A binder to this DUF4232 domain-containing protein from Pseudonocardiaceae faces a chemically mixed site. Exposed nonpolar side chains lie among glycines and charges of both signs, largely on loops, so covering them risks taking polar groups out of water without giving them a partner. All structures and binding effects here are computed, not measured, and may be mistaken.

Target sequence: MSRTTTALVATAAILAAGGAAGASASAGASPEPVAAAASVPTCRSAGLDIAFGEVQGTAGTTYREIALVNRGLRPCALRGFPGVSYVDQQGDQVGPAAERVGGPGEVLVLPRGGTATADVGFVRVGNFDPEVCHPVPVWGVRVFPPDGTEPLYLPLDGEHGCADARVGSHLTVASVRS

Starting minibinder, 77 residues: WKDFLLLLTAIIAEIMKFAFDEEDVEAATLEMYQIALNNDDPKIAISKYMDVVKAIIIYGKKLIEYDFNKKNGLKPQ

Predicted starting complex, target first:
Amino acid sequence: MSRTTTALVATAAILAAGGAAGASASAGASPEPVAAAASVPTCRSAGLDIAFGEVQGTAGTTYREIALVNRGLRPCALRGFPGVSYVDQQGDQVGPAAERVGGPGEVLVLPRGGTATADVGFVRVGNFDPEVCHPVPVWGVRVFPPDGTEPLYLPLDGEHGCADARVGSHLTVASVRS
Amino acid sequence: WKDFLLLLTAIIAEIMKFAFDEEDVEAATLEMYQIALNNDDPKIAISKYMDVVKAIIIYGKKLIEYDFNKKNGLKPQ
């Protein structure tokens, strides 16, 4: 959007041109109503950073935390299960989306810089018959924040997913937590 | 120094209106004014103020990248 580009350039120019002679503009204090927690917007993908966190291996499954960090200017809320799926090098989905595990959790209100995490289970493709799984290399995962419509992406080097949905779920996802 | 931060806040807020939604402008403006008015140590105030300015720049950059990638079918990374 050209407005966003203009604002970024103008913001930098103001920082460089600081020291303008002061006209004192006394902005009268306006009492703002305290916003109730119910008015906190849902976190948008554009305002979230995504990263992997803790990794824990079990005999058949690698569990990875996915961290969502609020980089927007206001507090925002998340509740429920991220949508997680493998994608290939073209960004096309490989296999079915992650099966939800556990309960939906509570609403998390993330202040600016706040973090929510979700545990994602990656079932090792070696647990499946290759003639059923049809393992293929993946680029990584596509993650939709809970109730989000825009994806975020995380790379995974050297991973494989089952191209064939007959194996059932080879990804699991828990709800977001603080 | 307080007067300078208050003036700079008004300027930043007007520029933000070209690109950010009204609620983001209002929230950032309020925070910047409160930092300027509620701190007696200028080093602490300027540091906190610059953290907000950095957040404005980071979020603005993310918005541009998201719109550009979405418009051109590019994967965000």
């Amino acid at each position: 959007m050209s407005r966003t580009t203009t604002a970024l350039v103008a913001t930098a120019a103001i920082l460089a041109a600081g020291g303008a002679a002061g006209a004192s503009a006394s902005a009268g204090a306006s009492p703002e109503p305290v916003a109730a927690a119910a008015s906190v917007p849902t976190c948008r993908s554009a305002g979230l950073d995504i990263a992997f966190g803790e990794v824990q291996g079990t005999a058949g499954t690698t569990y990875r935390e996915i961290a969502l960090v609020n980089r927007g200017l206001r507090p925002c809320a998340l509740r429920g299960f991220p949508g997680v799926s493998y994608v290939d090098q073209q960004g096309d989905q490989v296999g079915p989306a992650a099966e939800r595990v556990g309960g939906p959790g509570e609403v998390l209100v993330l202040p600016r810089g706040g973090t929510a995490t979700a545990d994602v289970g990656f079932v090792r493709v070696g647990n499946f018959d290759p003639e059923v799984c049809h393992p293929v290399p993946v680029w990584g995962v596509r993650v939709f924040p809970p109730d989000g419509t825009e994806p975020l992406y995380l790379p995974l080097d050297g991973e494989h997913g089952c191209a064939d949905a007959r194996v059932g779920s080879h990804l699991t996802v828990a709800s977001v937590r603080s | 120094w307080k007067d300078f931060l208050l003036l700079l806040t008004a300027i930043i807020a007007e520029i933000m209106k070209f690109a950010f939604d009204e609620e983001d402008v209002e929230a950032a403006t309020l925070e910047m004014y409160q930092i300027a008015l509620n701190n007696d140590d200028p080093k602490i105030a300027i540091s906190k103020y610059m953290d907000v300015v950095k957040a404005i720049i980071i979020y603005g950059k993310k918005l541009i990248e998201y719109d550009f990638n979405k418009k051109n079918g590019l994967k965000p990374q």

Initially, binder helix 2 meets target L73, R74 and R112, helix 3 runs from target L73 past G47 to E150, and the binder's tail lies against target Y153. Each round makes substitutions in the reference, the best binder so far, and is compared with it.

Round 1, E31D+A55E, gives much lower predicted affinity and is discarded. In the reference, binder E31 forms a salt bridge with target R112, and binder A55 grazes target L73 and R112. The variant has no reliable placement. Aspartate may be too short for the bridge, or glutamate may crowd a charge against the leucine.

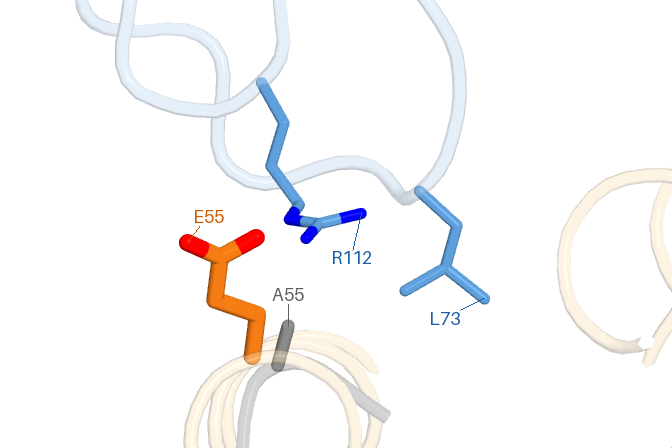
A55E overlaid on the reference pose, with the old side chain gray, the new one orange, and target L73 and R112 blue. Here and below, any dashes link polar atoms that lie close in one sampled model; a bond that most other predictions lack is treated as absent in the text.

In round 2, K62F+Y66G weakens the modelled interaction, and the reference stands. On helix 3, K62 contacts target G47, hydrogen-bonds to the backbone of target L48 and pairs with target D49, whereas phenylalanine only brushes target A46. Glycine gives up the packing of binder Y66 against target A46 and E150, and in the shifted pose binder Y59 leaves target G47. Either substitution could account for the decline.

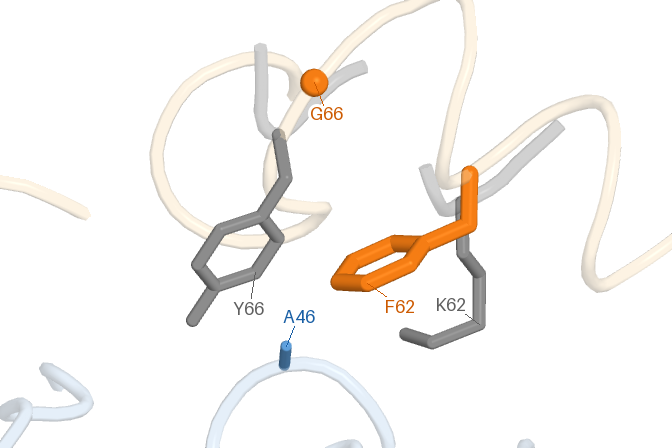
K62F+Y66G near target A46, with the earlier binder overlaid on the new pose.

With Y66H+L74K in round 3, predicted affinity is higher, and the variant becomes the reference. Histidine keeps the contact with target A46 and hydrogen-bonds to target E150, where tyrosine only packed. In the tail, K74 lightly touches target Y153, while leucine had no stable partner. The pose also moves, so that target R44 gains a salt bridge with binder D21 and a hydrogen bond with binder Y59. These added polar contacts plausibly contribute.

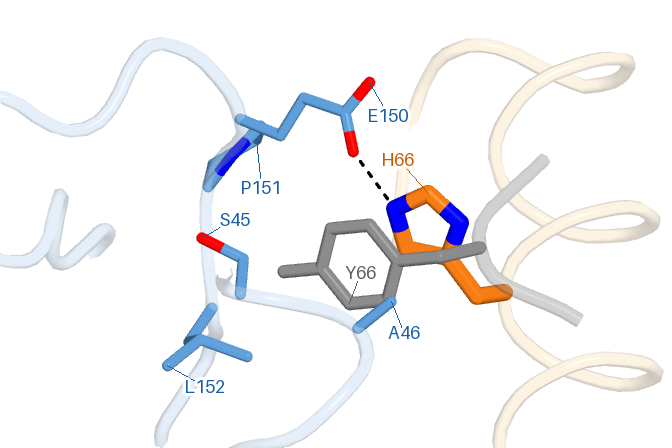
Y66H with target S45, A46, E150, P151 and L152.

Round 4 applies Y33E+H66Y, and the modelled interaction gets much weaker. Binder Y33, on helix 2, has no lasting target contact, and replacing binder H66 removes the histidine that bonds to target E150. No dependable pose emerges, and neither substitution is kept. The contacts do not explain so large a drop, since the starting design accommodates Y66.

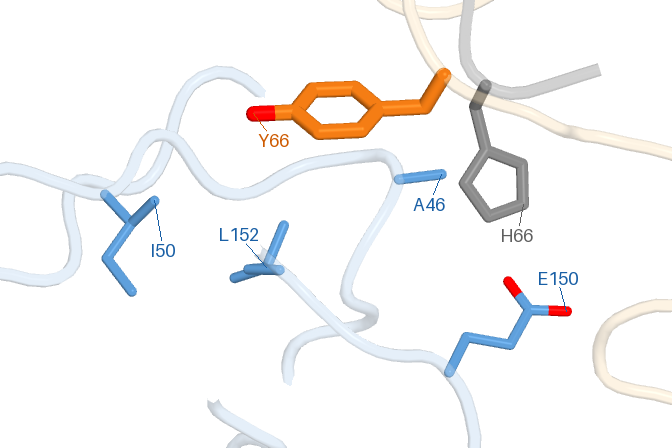
H66Y overlaid on the reference pose near target A46, I50, E150 and L152.

Predicted affinity is far lower for E22H+A28Y in round 5, so the reference is retained. Both positions lie on helix 2, where E22 has no regular partner and A28 just reaches target L73. The variant's position on the target is uncertain. A tyrosine ring may not fit where a methyl group sat, although losing a negative charge near an arginine-rich site could also matter.

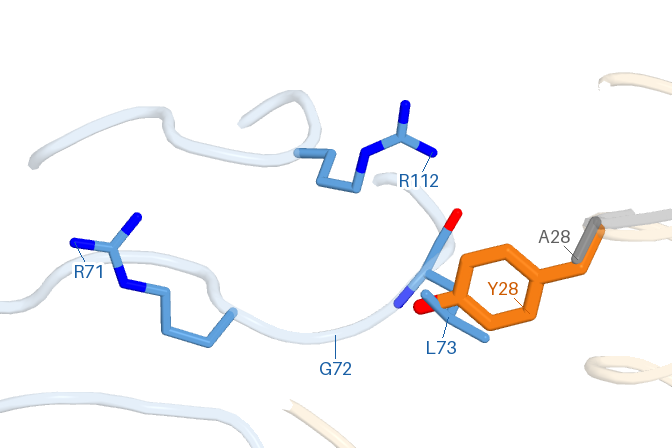
A28Y overlaid on the reference pose near target R71, G72, L73 and R112.

E23R+Y59V, in round 6, makes the modelled interaction much weaker and is dropped. Binder Y59 spreads across target G47, R71, G72 and L73 and hydrogen-bonds to target R44, a span that valine probably cannot cover. Binder E23 skims target R74, which could repel an arginine. With no trustworthy pose for the variant, both explanations remain inferences.

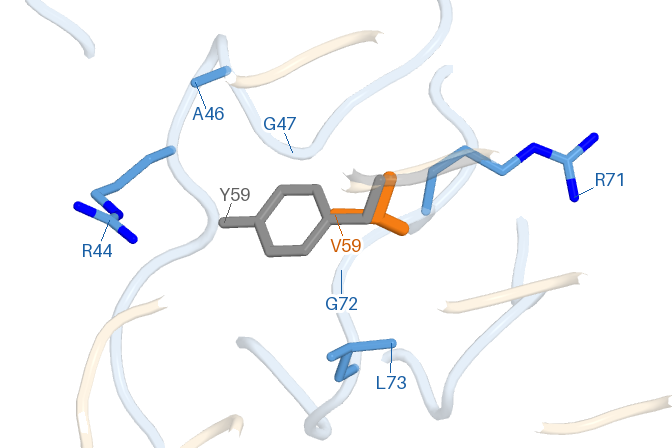
Y59V overlaid on the reference pose near target R44, G47, R71, G72 and L73.

Round 7 introduces A28K+K74E, with far lower predicted affinity and no change of reference. Binder A28 and K74 make only glancing contacts, with target L73 and Y153 respectively, yet the variant cannot be placed reliably. Both larger residues tried at binder position 28 accompany steep losses, which suggests limited room there, although neither is tested alone.

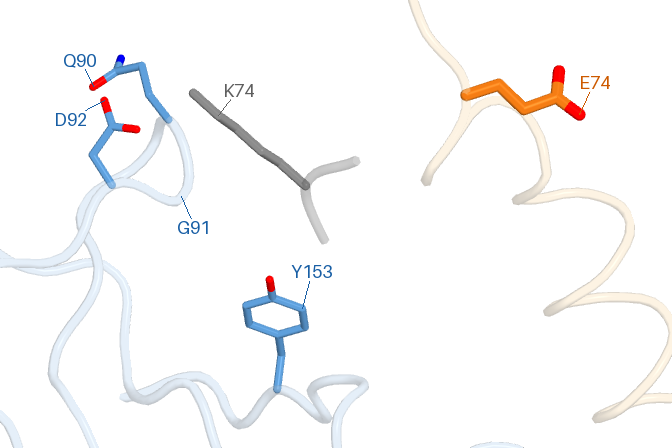
K74E overlaid on the reference pose near target Q90, G91, D92 and Y153.

The modelled interaction gets stronger with L7K+K75L in round 8, and both substitutions are carried forward. In the outgoing reference, tail residue K75 has no persistent contact, whereas leucine settles against target Q89, G91, W139 and Y153. The pose adjusts, and binder P76 loses its contact with target G91. Position 7, on helix 1, engages the target in neither form, so nonpolar packing of leucine against the aromatic rings is the likelier cause.

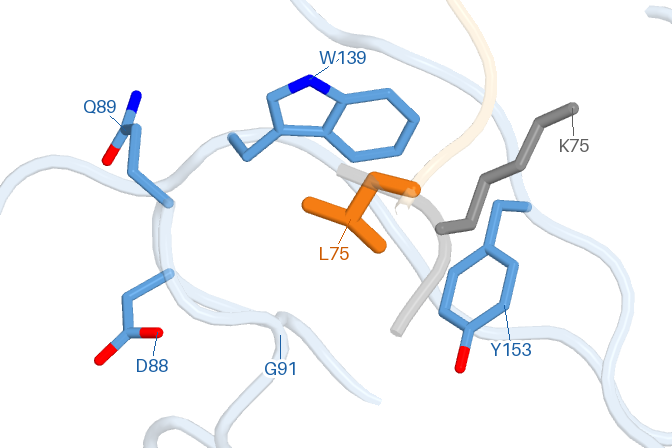
K75L with target D88, Q89, G91, W139 and Y153.

In round 9, Y59F+L75K sharply lowers predicted affinity and is not adopted. Lysine replaces the leucine lying against target W139 and Y153, and phenylalanine removes the hydroxyl from the ring covering target G47, R71, G72 and L73. The resulting pose is unreliable. Earlier references hold a pose with K75, so the missing hydroxyl may share responsibility.

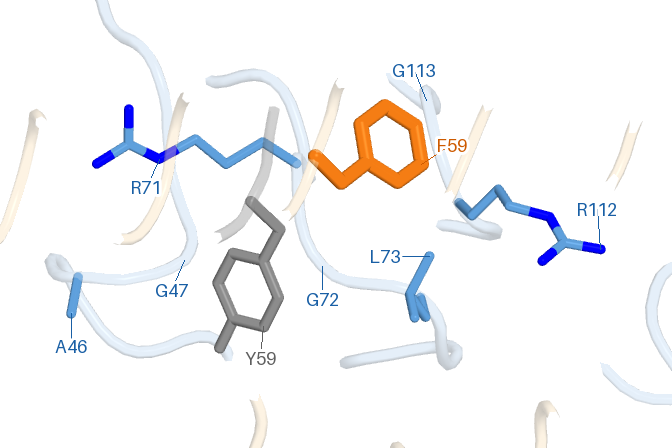
Y59F with target G47, R71, G72, L73 and R112.

Round 10, I56W+L75Y, leaves the modelled interaction much weaker and the reference in place. Binder I56, on helix 3, rests against target L73, and binder L75 occupies the patch around target W139 and Y153. No convincing placement is found for the variant. One or both sites may suit a branched aliphatic side chain better than a bulky ring.

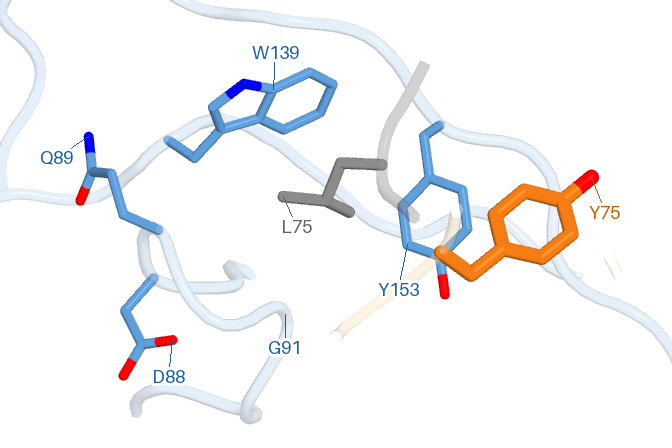
L75Y overlaid on the reference pose near target D88, Q89, G91, W139 and Y153.

For H66Y+K74L in round 11, predicted affinity is higher, making this the reference. Tyrosine exchanges the histidine's packing and hydrogen bond with target E150 for contact with target S45 and a hydrogen bond to the backbone of target P151, while still touching target A46. The shifted pose also brings binder K62 against target A46. Binder position 74 has no stable contact before or after. This pair reverses round 3, so its effect appears to depend on the background, perhaps on how binder L75 seats the tail.

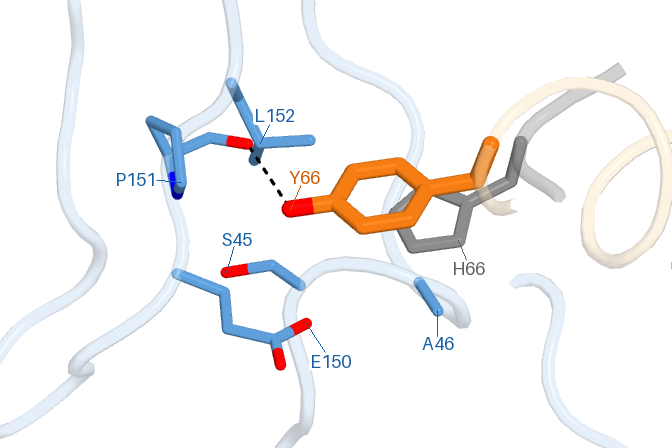
H66Y with target S45, A46, E150, P151 and L152.

Round 12 combines A55L+Y59V, and the modelled interaction is far weaker, so neither is kept. Leucine adds target L73 to the alanine's contact with target R112, but valine merely grazes target R71 and L73 in place of the tyrosine's broad coverage. As the pose moves, binder K62 loses target A46, G47 and its bond to the L48 backbone. New salt bridges from binder D21 and E23 to target R74 apparently cannot compensate.

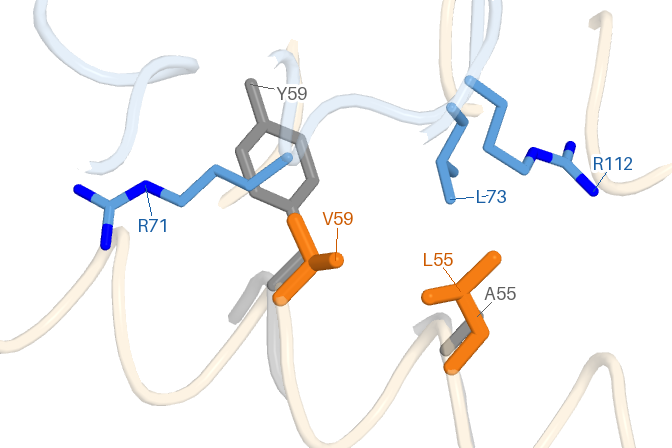
A55L+Y59V near target R71, L73 and R112, with the earlier binder overlaid on the new pose.

After A10R+Y33E in round 13, predicted affinity is essentially unchanged, and the reference stays. These positions, on helices 1 and 2, make no sustained target contact before or after, although the pose shifts. Y33E is tolerated here, which argues against blaming it alone for round 4.

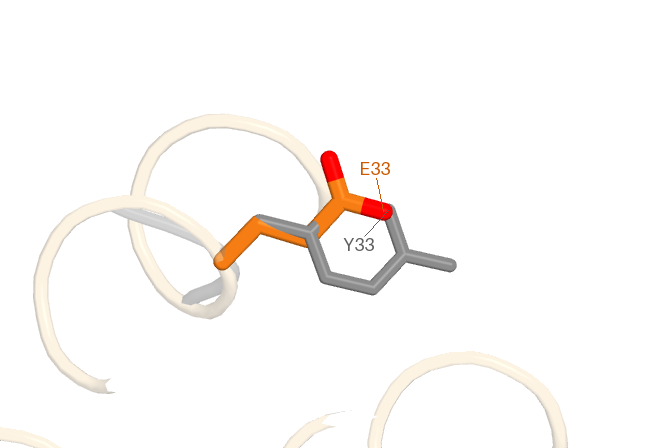
Y33E with the earlier binder overlaid on the new pose and no target residue near enough to draw.

In round 14, V52Q+A55M greatly weakens the modelled interaction and is set aside. On helix 3 of the reference, V52 brushes target R112 and A55 sits against it. The variant adopts a different pose in which neither new residue holds a target contact. The longer side chains may prevent the helix from approaching as closely.

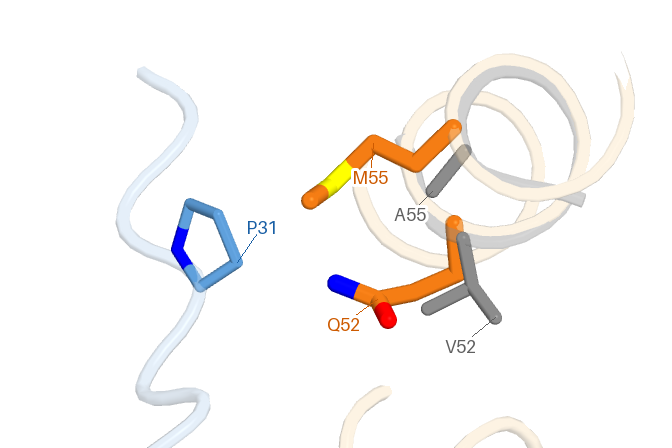
V52Q+A55M near target P31, with the earlier binder overlaid on the new pose.

Round 15, A55E+Y59D, yields much lower predicted affinity, and the reference is kept. Carboxylates replace the methyl group against target R112 and the ring across target G47, R71, G72 and L73, and no credible pose results. Despite the nearby arginines, lost packing and the cost of burying charge probably outweigh any attraction.

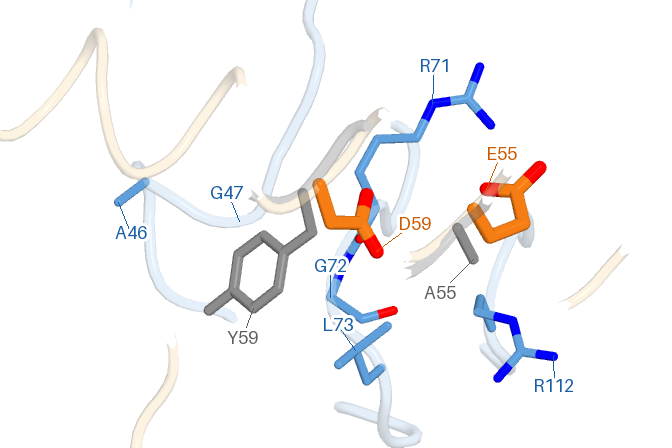
A55E+Y59D overlaid on the reference pose near target G47, R71, G72, L73 and R112.

The best design overall comes from round 11. It differs from the start only by L7K+K75L, yet its predicted affinity is much higher, and its interface is modelled with confidence.

Final sequence: WKDFLLKLTAIIAEIMKFAFDEEDVEAATLEMYQIALNNDDPKIAISKYMDVVKAIIIYGKKLIEYDFNKKNGLLPQ

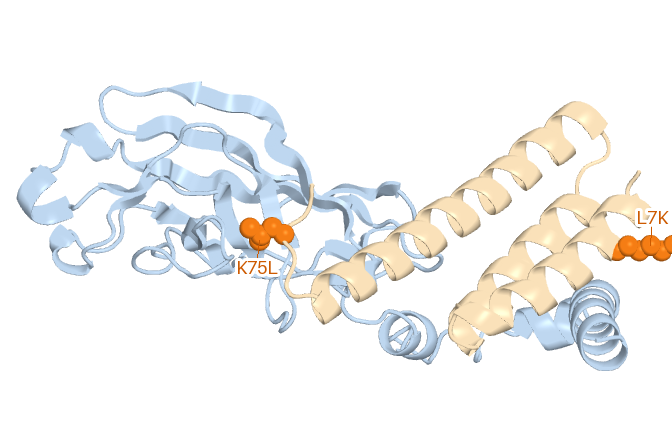
The final complex, with the target pale blue, the binder pale orange and the side chains that differ from the start as orange spheres.

For this target, the predictions favor a binder that surrounds target L73 with nonpolar surface from F20, I56 and Y59, the tyrosine also covering target G47 and G72. Complementary charges flank this core: binder D24, E31, K62 and K70 pair with target R74, R112, D49 and E150 respectively, and binder K62 also bonds to the target backbone. Binder position 66 suits a hydrogen-bonding ring, with tyrosine favored alongside L74 and L75. In the tail, L75 and P76 supply aliphatic packing against target W139 and Y153.

The predictions disfavor replacing binder Y59, enlarging A28 or A55, placing bulky rings at binder positions 56 and 75, and removing the lysine at 62 together with the ring at 66. Because every round changes two residues, these preferences are inferred, and they are best supported at binder positions 55 and 59, where every variant tried has much lower predicted affinity.